# Mutating a minibinder against a nacre protein

This site on a nacre protein from the pearl oyster Pinctada fucata poses a mixed chemical problem. A strand offers backbone hydrogen bonds, but the side chains around it interleave aromatic rings with lysines and arginines. A binder has to cover the rings while accommodating the charges beside them.

Target sequence: MTLWILSIVALLSCTYSYGEQNCAQFGMCSGEERFGDTGCYNPGDIMKYPEACLTLRCQKIGNRYKAVFEKIECYYKGRCFRNNETWLQNRGDQCFLWTCTVTNKKYRFRPEPTSCQGK

Starting binder, 81 residues: MKFVKEVLDDFGPDAKLEGVKSYFDPKDNTLYIYILIKFKGLYYYVELEYRYSGGRFYPLNKMIYIDTDLETFLDLFKKAV

Predicted structure:
Amino acid sequence: MTLWILSIVALLSCTYSYGEQNCAQFGMCSGEERFGDTGCYNPGDIMKYPEACLTLRCQKIGNRYKAVFEKIECYYKGRCFRNNETWLQNRGDQCFLWTCTVTNKKYRFRPEPTSCQGK
Amino acid sequence: MKFVKEVLDDFGPDAKLEGVKSYFDPKDNTLYIYILIKFKGLYYYVELEYRYSGGRFYPLNKMIYIDTDLETFLDLFKKAV
């Protein structure tokens, strides 16, 4: 009898656990499922998603729990660049030193012509 | 367009082009390109600027806005150009 009940509960739990977790009813923010984060976070917690160069912070805003942008970095070819970090683009006959600049929800790459000899 | 392909390649093969607009201003010989991209579940609104001089295009600026919601960029993209 109890073995059958445990089996049914386990199946229902597995099915239910694949559904979206309602973190809001526990006073928490939901993780970003697009990055495979199914966790719940308290207000003030930091949520890091380096694959998109993002850091979010859980906030309580009125009766809602919302992840807001805390920090972003410049994304380029799978790498994250911090504010004022640079990289060299060598196009053969033209070389550019690119500078990452970060503000709020945006980042900028600004080129400066430079010598192709690694300056 | 070559410049749009370069941006998509910089994101990677999973990047999806959602829209592109461009405008060449002959007063300052500048090509403005506006690109809307979906990548890893996020939306990126990309503004490119290239100066045309001596038969070549030189990069001037690459500005990227990020949001989880496409609606944030729809008005910006519709008003571009």

The binder's fourth strand pairs with the target's backbone at K105, Y107 and F109. Its first helix lies against target Y75 to K77, and its third strand and the preceding loop meet target R34 and F35. All structures and binding effects here, however plausible, are computed rather than measured. Each variant mutates the template, meaning the best binder so far.

## L42Y and P59M

Binder L42 rests on target R34, F35 and L54, and binder P59 on target F96, W98 and P111. Given these mutations, predicted binding drops. The tyrosine adds target F69, while the methionine loses target F96. That lost aromatic contact may outweigh the gain, though either mutation could be responsible.

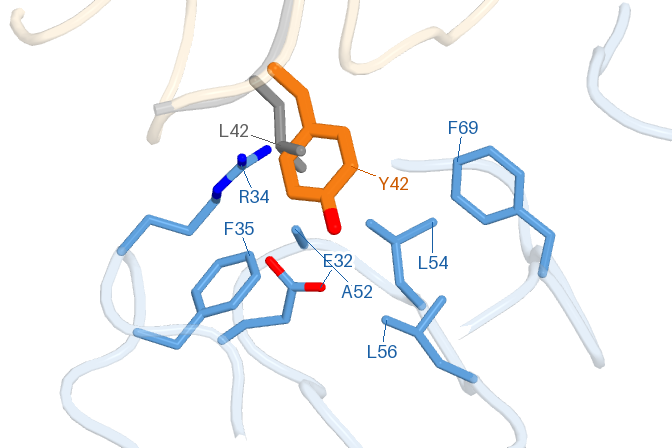
L42Y near target R34, F35, L54 and F69, with the old side chain gray, the new one orange and target residues blue. These views use one predicted model apiece and draw its polar contacts as dashes; the text counts only contacts that most of the models share.

## L42Q and I64M

Binder L42 sits against target R34, F35 and L54, while binder I64 meets target Y107 through both backbone and side chain. With the template as baseline, the pair sharply lowers predicted affinity. No reliable bound arrangement emerges, so contacts cannot explain the loss. A polar amide and a flexible methionine may be poor substitutes for branched hydrocarbons.

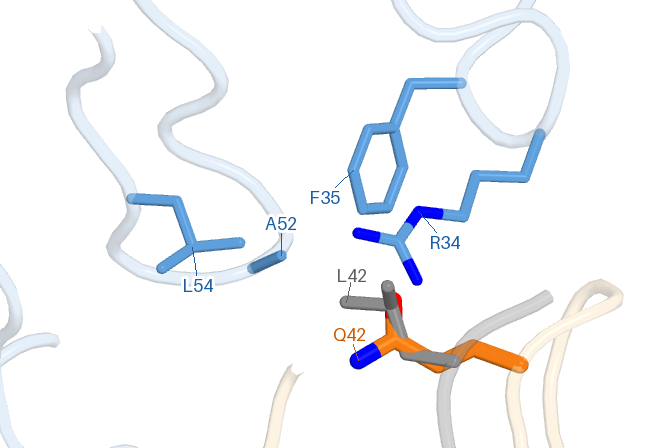
L42Q beside target R34, F35, A52 and L54.

## P59N and K62D

Binder P59 contacts target F96, W98 and P111, and binder K62 pairs with and leans on target F109. The modelled interface after these mutations is far less stable. The binder's placement is uncertain, but both new side chains are short and polar, which plausibly suits aromatic neighbours badly.

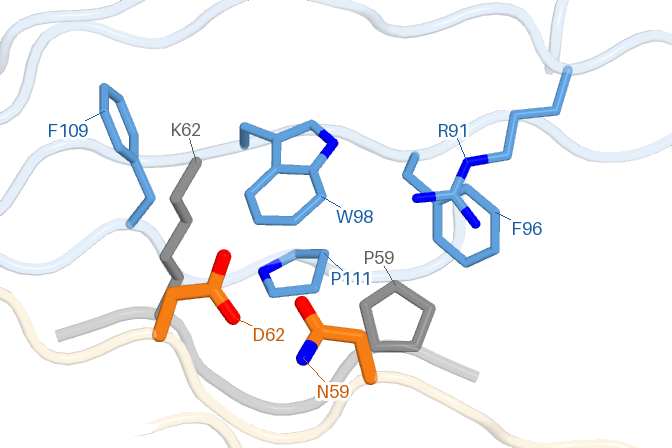
P59N and K62D with target F96, W98, F109 and P111.

## F11W and P59M

Binder F11 lies against target Y75 and makes a backbone hydrogen bond to it; binder P59 covers target F96, W98 and P111. Predicted binding falls. The tryptophan still touches the tyrosine but loses the hydrogen bond, and the methionine again misses target F96. Either loss could matter.

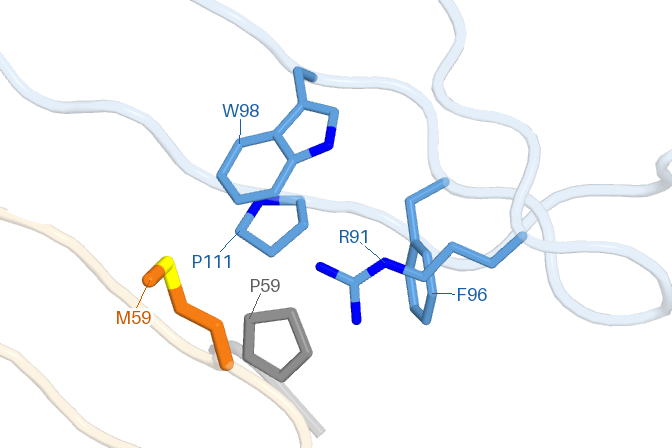
P59M among target F96, W98 and P111.

## F39Y and N61K

Binder F39 touches target Y75, and binder N61 hydrogen-bonds to target R108. Relative to the template, these mutations greatly lower computed affinity. The new tyrosine only grazes its partner, and the lysine leaves target R108 to brush F109 and P111. Repulsion between lysine and arginine is one likely contributor.

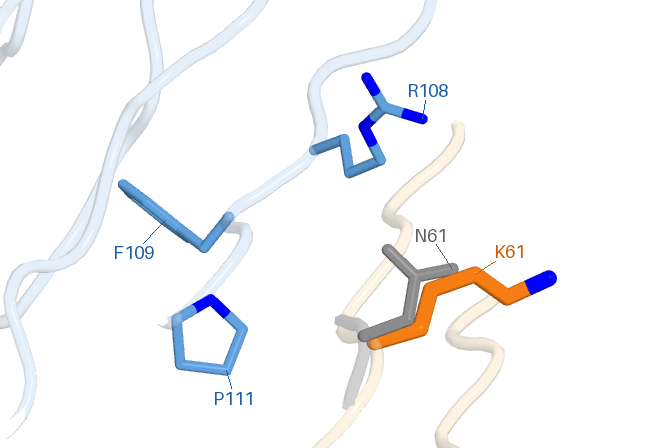
N61K near target R108, F109 and P111.

## N61D and F73S

Binder N61 lies along target R108 and hydrogen-bonds to it, whereas F73, in the binder's second helix, has no lasting target contact. The predicted interface is more stable, and this variant becomes the template. Binder D61 forms salt bridges with target R108 and R110, while the serine makes no steady contact. Elsewhere, binder E6, R56 and Y65 gain contacts with target R91, Q94 and K105, respectively. Charge pairing is the likeliest explanation, although the two mutations are not separated.

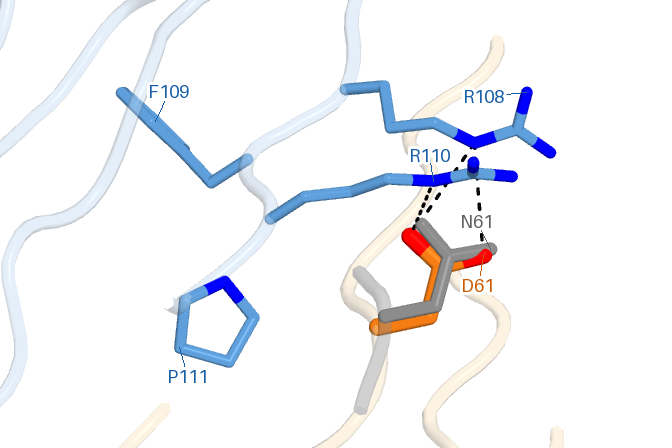
N61D beside target R108 and R110.

## K62L and D69E

Binder K62 pairs with and rests on target F109; D69, in a binder loop, has no regular partner. Modelled binding drops. The leucine retains the lysine's contacts, and the glutamate only skims target K66. The salt bridge from binder E6 to target R91 disappears, but the local contacts explain little.

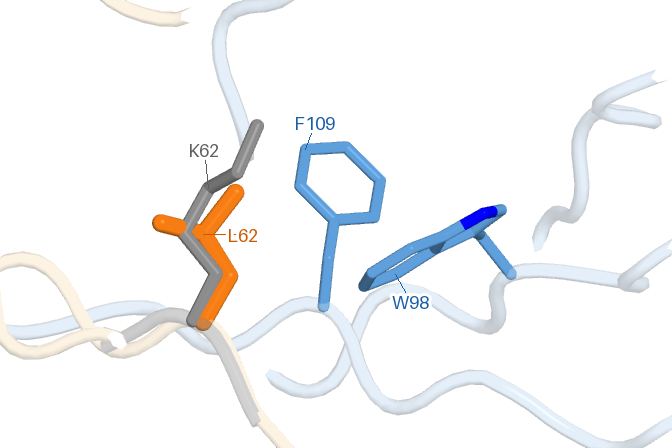
K62L next to target W98 and F109.

## D10E and Y65V

Binder D10 touches target Y76 and K77, bonding to the latter's backbone, and binder Y65 spans target K105 and K106. The pair keeps predicted affinity near the template's, and neither mutation is kept. Glutamate reproduces the aspartate's contacts, while valine reaches only target K106. Both changes may be harmless, or their effects may cancel.

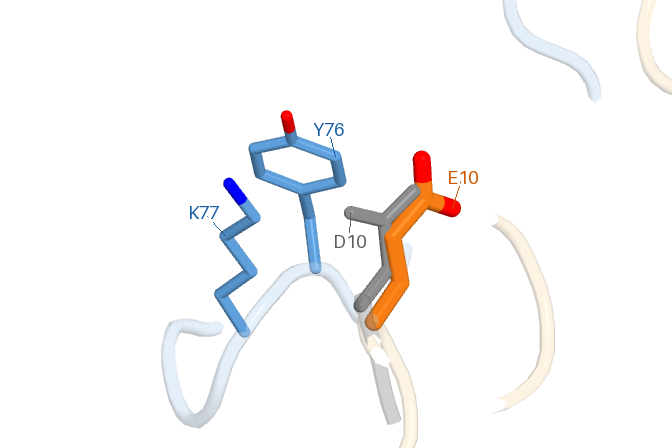
D10E beside target Y76 and K77.

## F39P and I64T

Binder F39 contacts target Y75, and binder I64 pairs with target Y107. After these mutations the computed interface is less stable. The proline touches target R34 instead, and binder D10 loses its hold on target K77. Threonine keeps the isoleucine's contacts but is more polar, and proline may distort the binder's second strand.

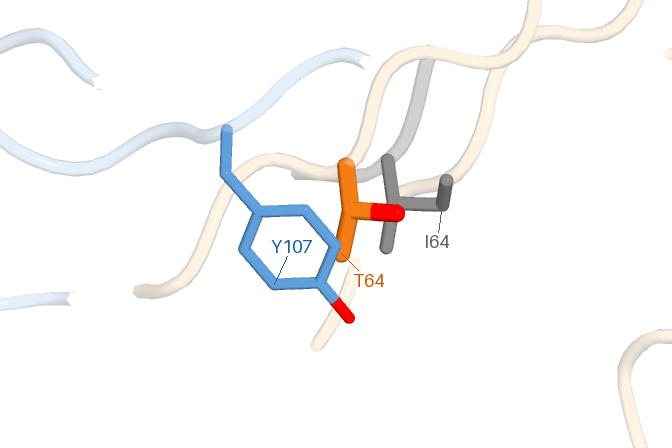
I64T against target Y107.

## D10E and I66V

Binder D10 meets target Y76 and K77, while binder I66 touches target L54 and pairs with the backbone of target K105. Predicted binding rises, and both mutations enter the template. The backbone bonds persist, and the valine now sits against target I72. Binder D67 and T68 gain packing against target K105 and L56, respectively. A smaller branched residue may seat the strand's end better, though a contribution from D10E cannot be excluded.

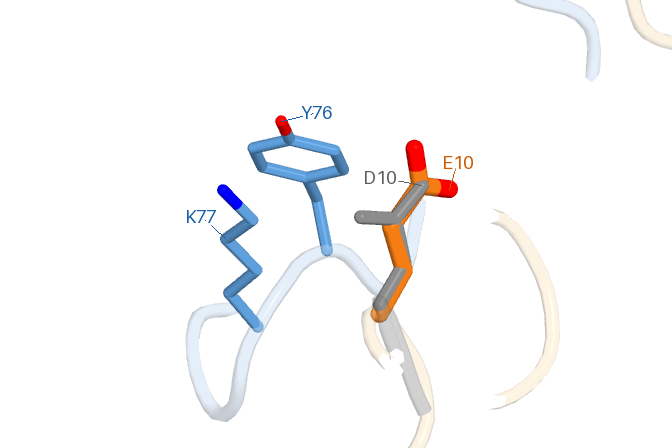
D10E with target Y76 and K77.

## K40E and T68Y

In the binder's loops, K40 touches target E51 and T68 touches target L56. Against the template, these mutations lower expected affinity. The tyrosine adds target L54 and a hydrogen bond to target E32, but binder D67 loses its salt bridge to target K105. The new glutamate leaves target E51, perhaps through repulsion between acids.

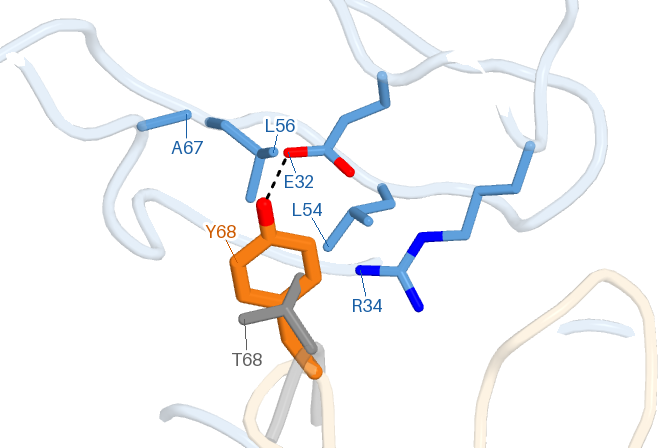
T68Y near target E32, L54 and L56.

## L42Y and D61F

Binder L42 rests on target R34 and F35, and binder D61 bridges target R108 and R110. The resulting interface is predicted to be much less stable. The tyrosine adds target L54. Phenylalanine touches both arginines but cannot form salt bridges, which probably accounts for part of the loss.

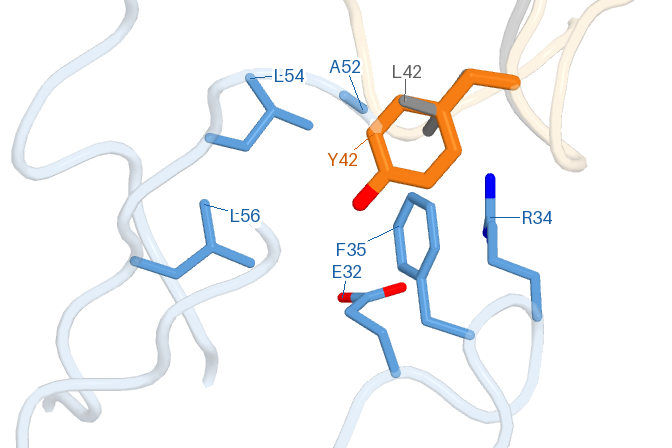
L42Y among target R34, F35 and L54.

## F11V and K62M

Binder F11 engages target Y75, and binder K62 engages target F109, each by packing and a backbone hydrogen bond. Computed binding drops steeply. The complex is too uncertain to read contacts from, though valine may be too small to replace the ring.

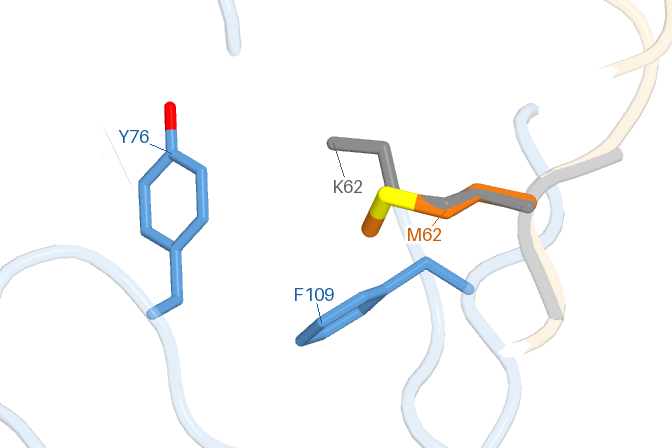
K62M near target Y76 and F109, with the variant laid onto the template's pose.

## K62M and V66L

Binder K62 pairs with target F109, while binder V66 pairs with target K105 and touches target I72. The mutations take predicted affinity far below the template's. Methionine adds target Y76, but leucine shifts to target L54 and Y107 and loses the backbone bond. Binder G41 also loses its bond to target R34. Fraying at the strand's end is plausible, although methionine may share the blame.

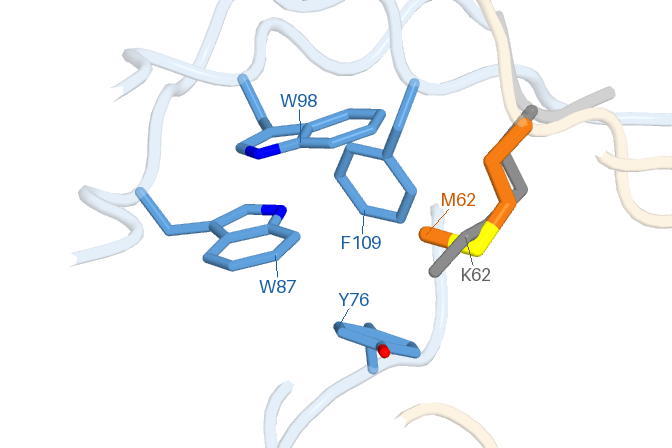
K62M among target Y76, W87, W98 and F109.

## F11L and M63T

Binder F11 sits on target Y75, and binder M63 lies across target K106 and R108. The modelled interface becomes less stable. Leucine preserves the ring's contacts, and threonine trades packing on target R108 for a hydrogen bond. Binder E10, K40 and Y65 each lose packing, suggesting a looser fit with these smaller side chains.

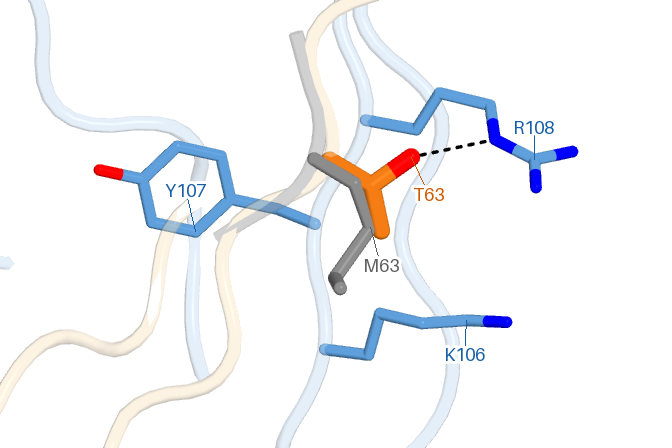
M63T alongside target K106, Y107 and R108.

## E10Y and G41R

Binder E10 contacts target Y76 and K77, and binder G41 makes a backbone hydrogen bond to target R34. Predicted binding falls sharply. No dependable structure shows why. The pair removes an acid beside a target lysine and puts a cation beside a target arginine, and both changes may be costly.

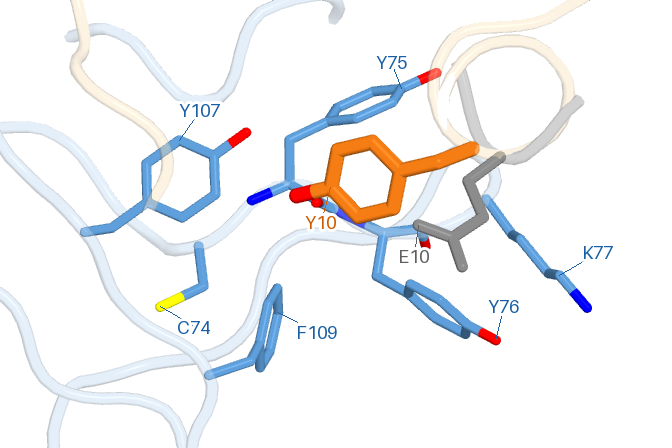
E10Y near target Y75, Y76 and K77, with the variant laid onto the template's pose.

## E10K and M63I

Binder E10 adjoins target Y76 and K77, and binder M63 covers target K106 and R108. Compared with the template, the pair greatly reduces expected affinity. The new contacts cannot be assigned with confidence, but the added lysine may be repelled by target K77.

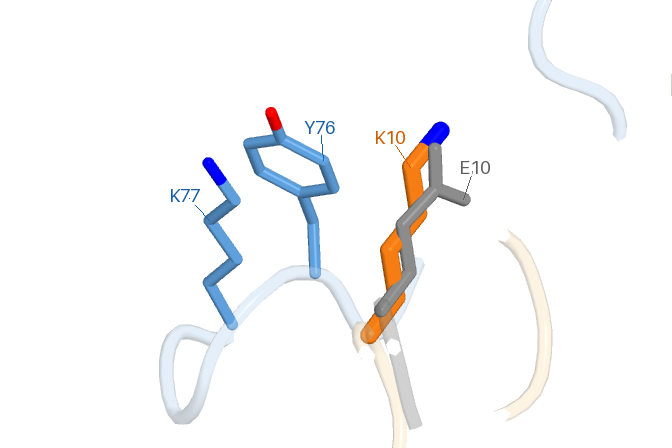
E10K beside target Y76 and K77.

## I64V and T68D

Binder I64 pairs with and rests on target Y107, and binder T68 touches target L56. The computed interface is more stable, so this variant becomes the template. Valine keeps the isoleucine's contacts, and aspartate lies against target F69. Binder K40 and L42 gain target F35 and L54, respectively. The smaller valine may let the surfaces settle together. The acid may suit this basic site, though it forms no salt bridge.

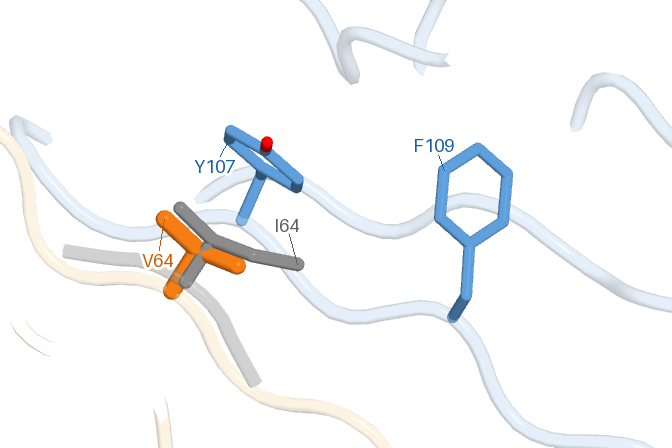
I64V near target Y107 and F109.

## E10F and V64Y

Binder E10 touches target Y76 and K77, bonding to the latter's backbone, and binder V64 pairs with target Y107. Predicted binding drops a long way. The tyrosine keeps the valine's contacts, and binder D68 gains a salt bridge to target R34, but the phenylalanine loses the backbone bond. That loss, the missing charge or the added bulk could each contribute.

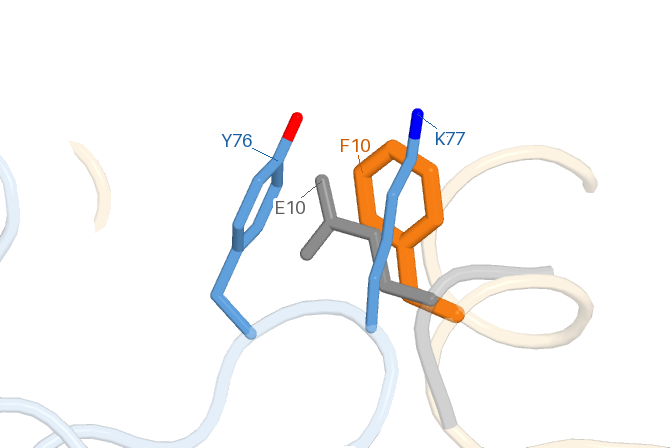
E10F against target Y76 and K77.

## What the predictions favor

The best design carries D10E, N61D, I64V, I66V, T68D and F73S. Its interface is confidently modelled, and it is predicted to bind far better than the starting binder.

Final sequence: MKFVKEVLDEFGPDAKLEGVKSYFDPKDNTLYIYILIKFKGLYYYVELEYRYSGGRFYPLDKMVYVDDDLETSLDLFKKAV

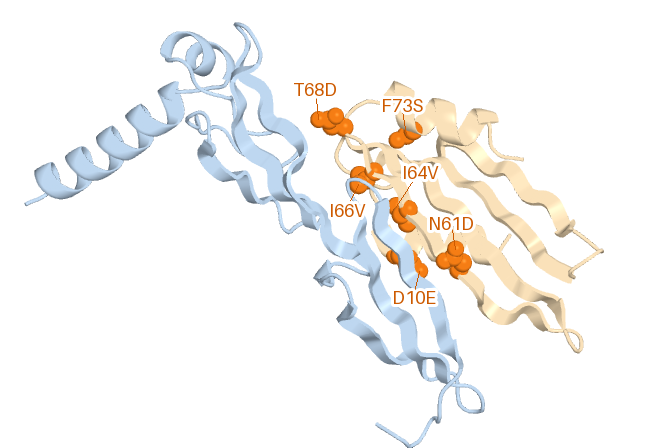
The final complex, with the target pale blue, the binder pale orange and the side chains that differ from the start as orange spheres.

Because mutations come in pairs, preferences at single positions remain inferences. The binder's fourth strand carries the interface, with positions 62, 64 and 66 bonded to the backbone of target F109, Y107 and K105. The predictions favor compact, branched valines at 64 and 66, and aspartate at 61 facing target R108 and R110. They also favor keeping binder K62, M63 and D67, and accept an acid at 68.

Around that strand, they favor binder P59 against target F96 and W98, phenylalanines at 11 and 39 against target Y75, leucine at 42 against target F35, and an acid at 10 beside target K77. On the binder, the changes to avoid are lysine or aromatic rings at 10 and 61, polar replacements at the hydrophobic contacts, and larger side chains that gain packing at the expense of a backbone bond or salt bridge.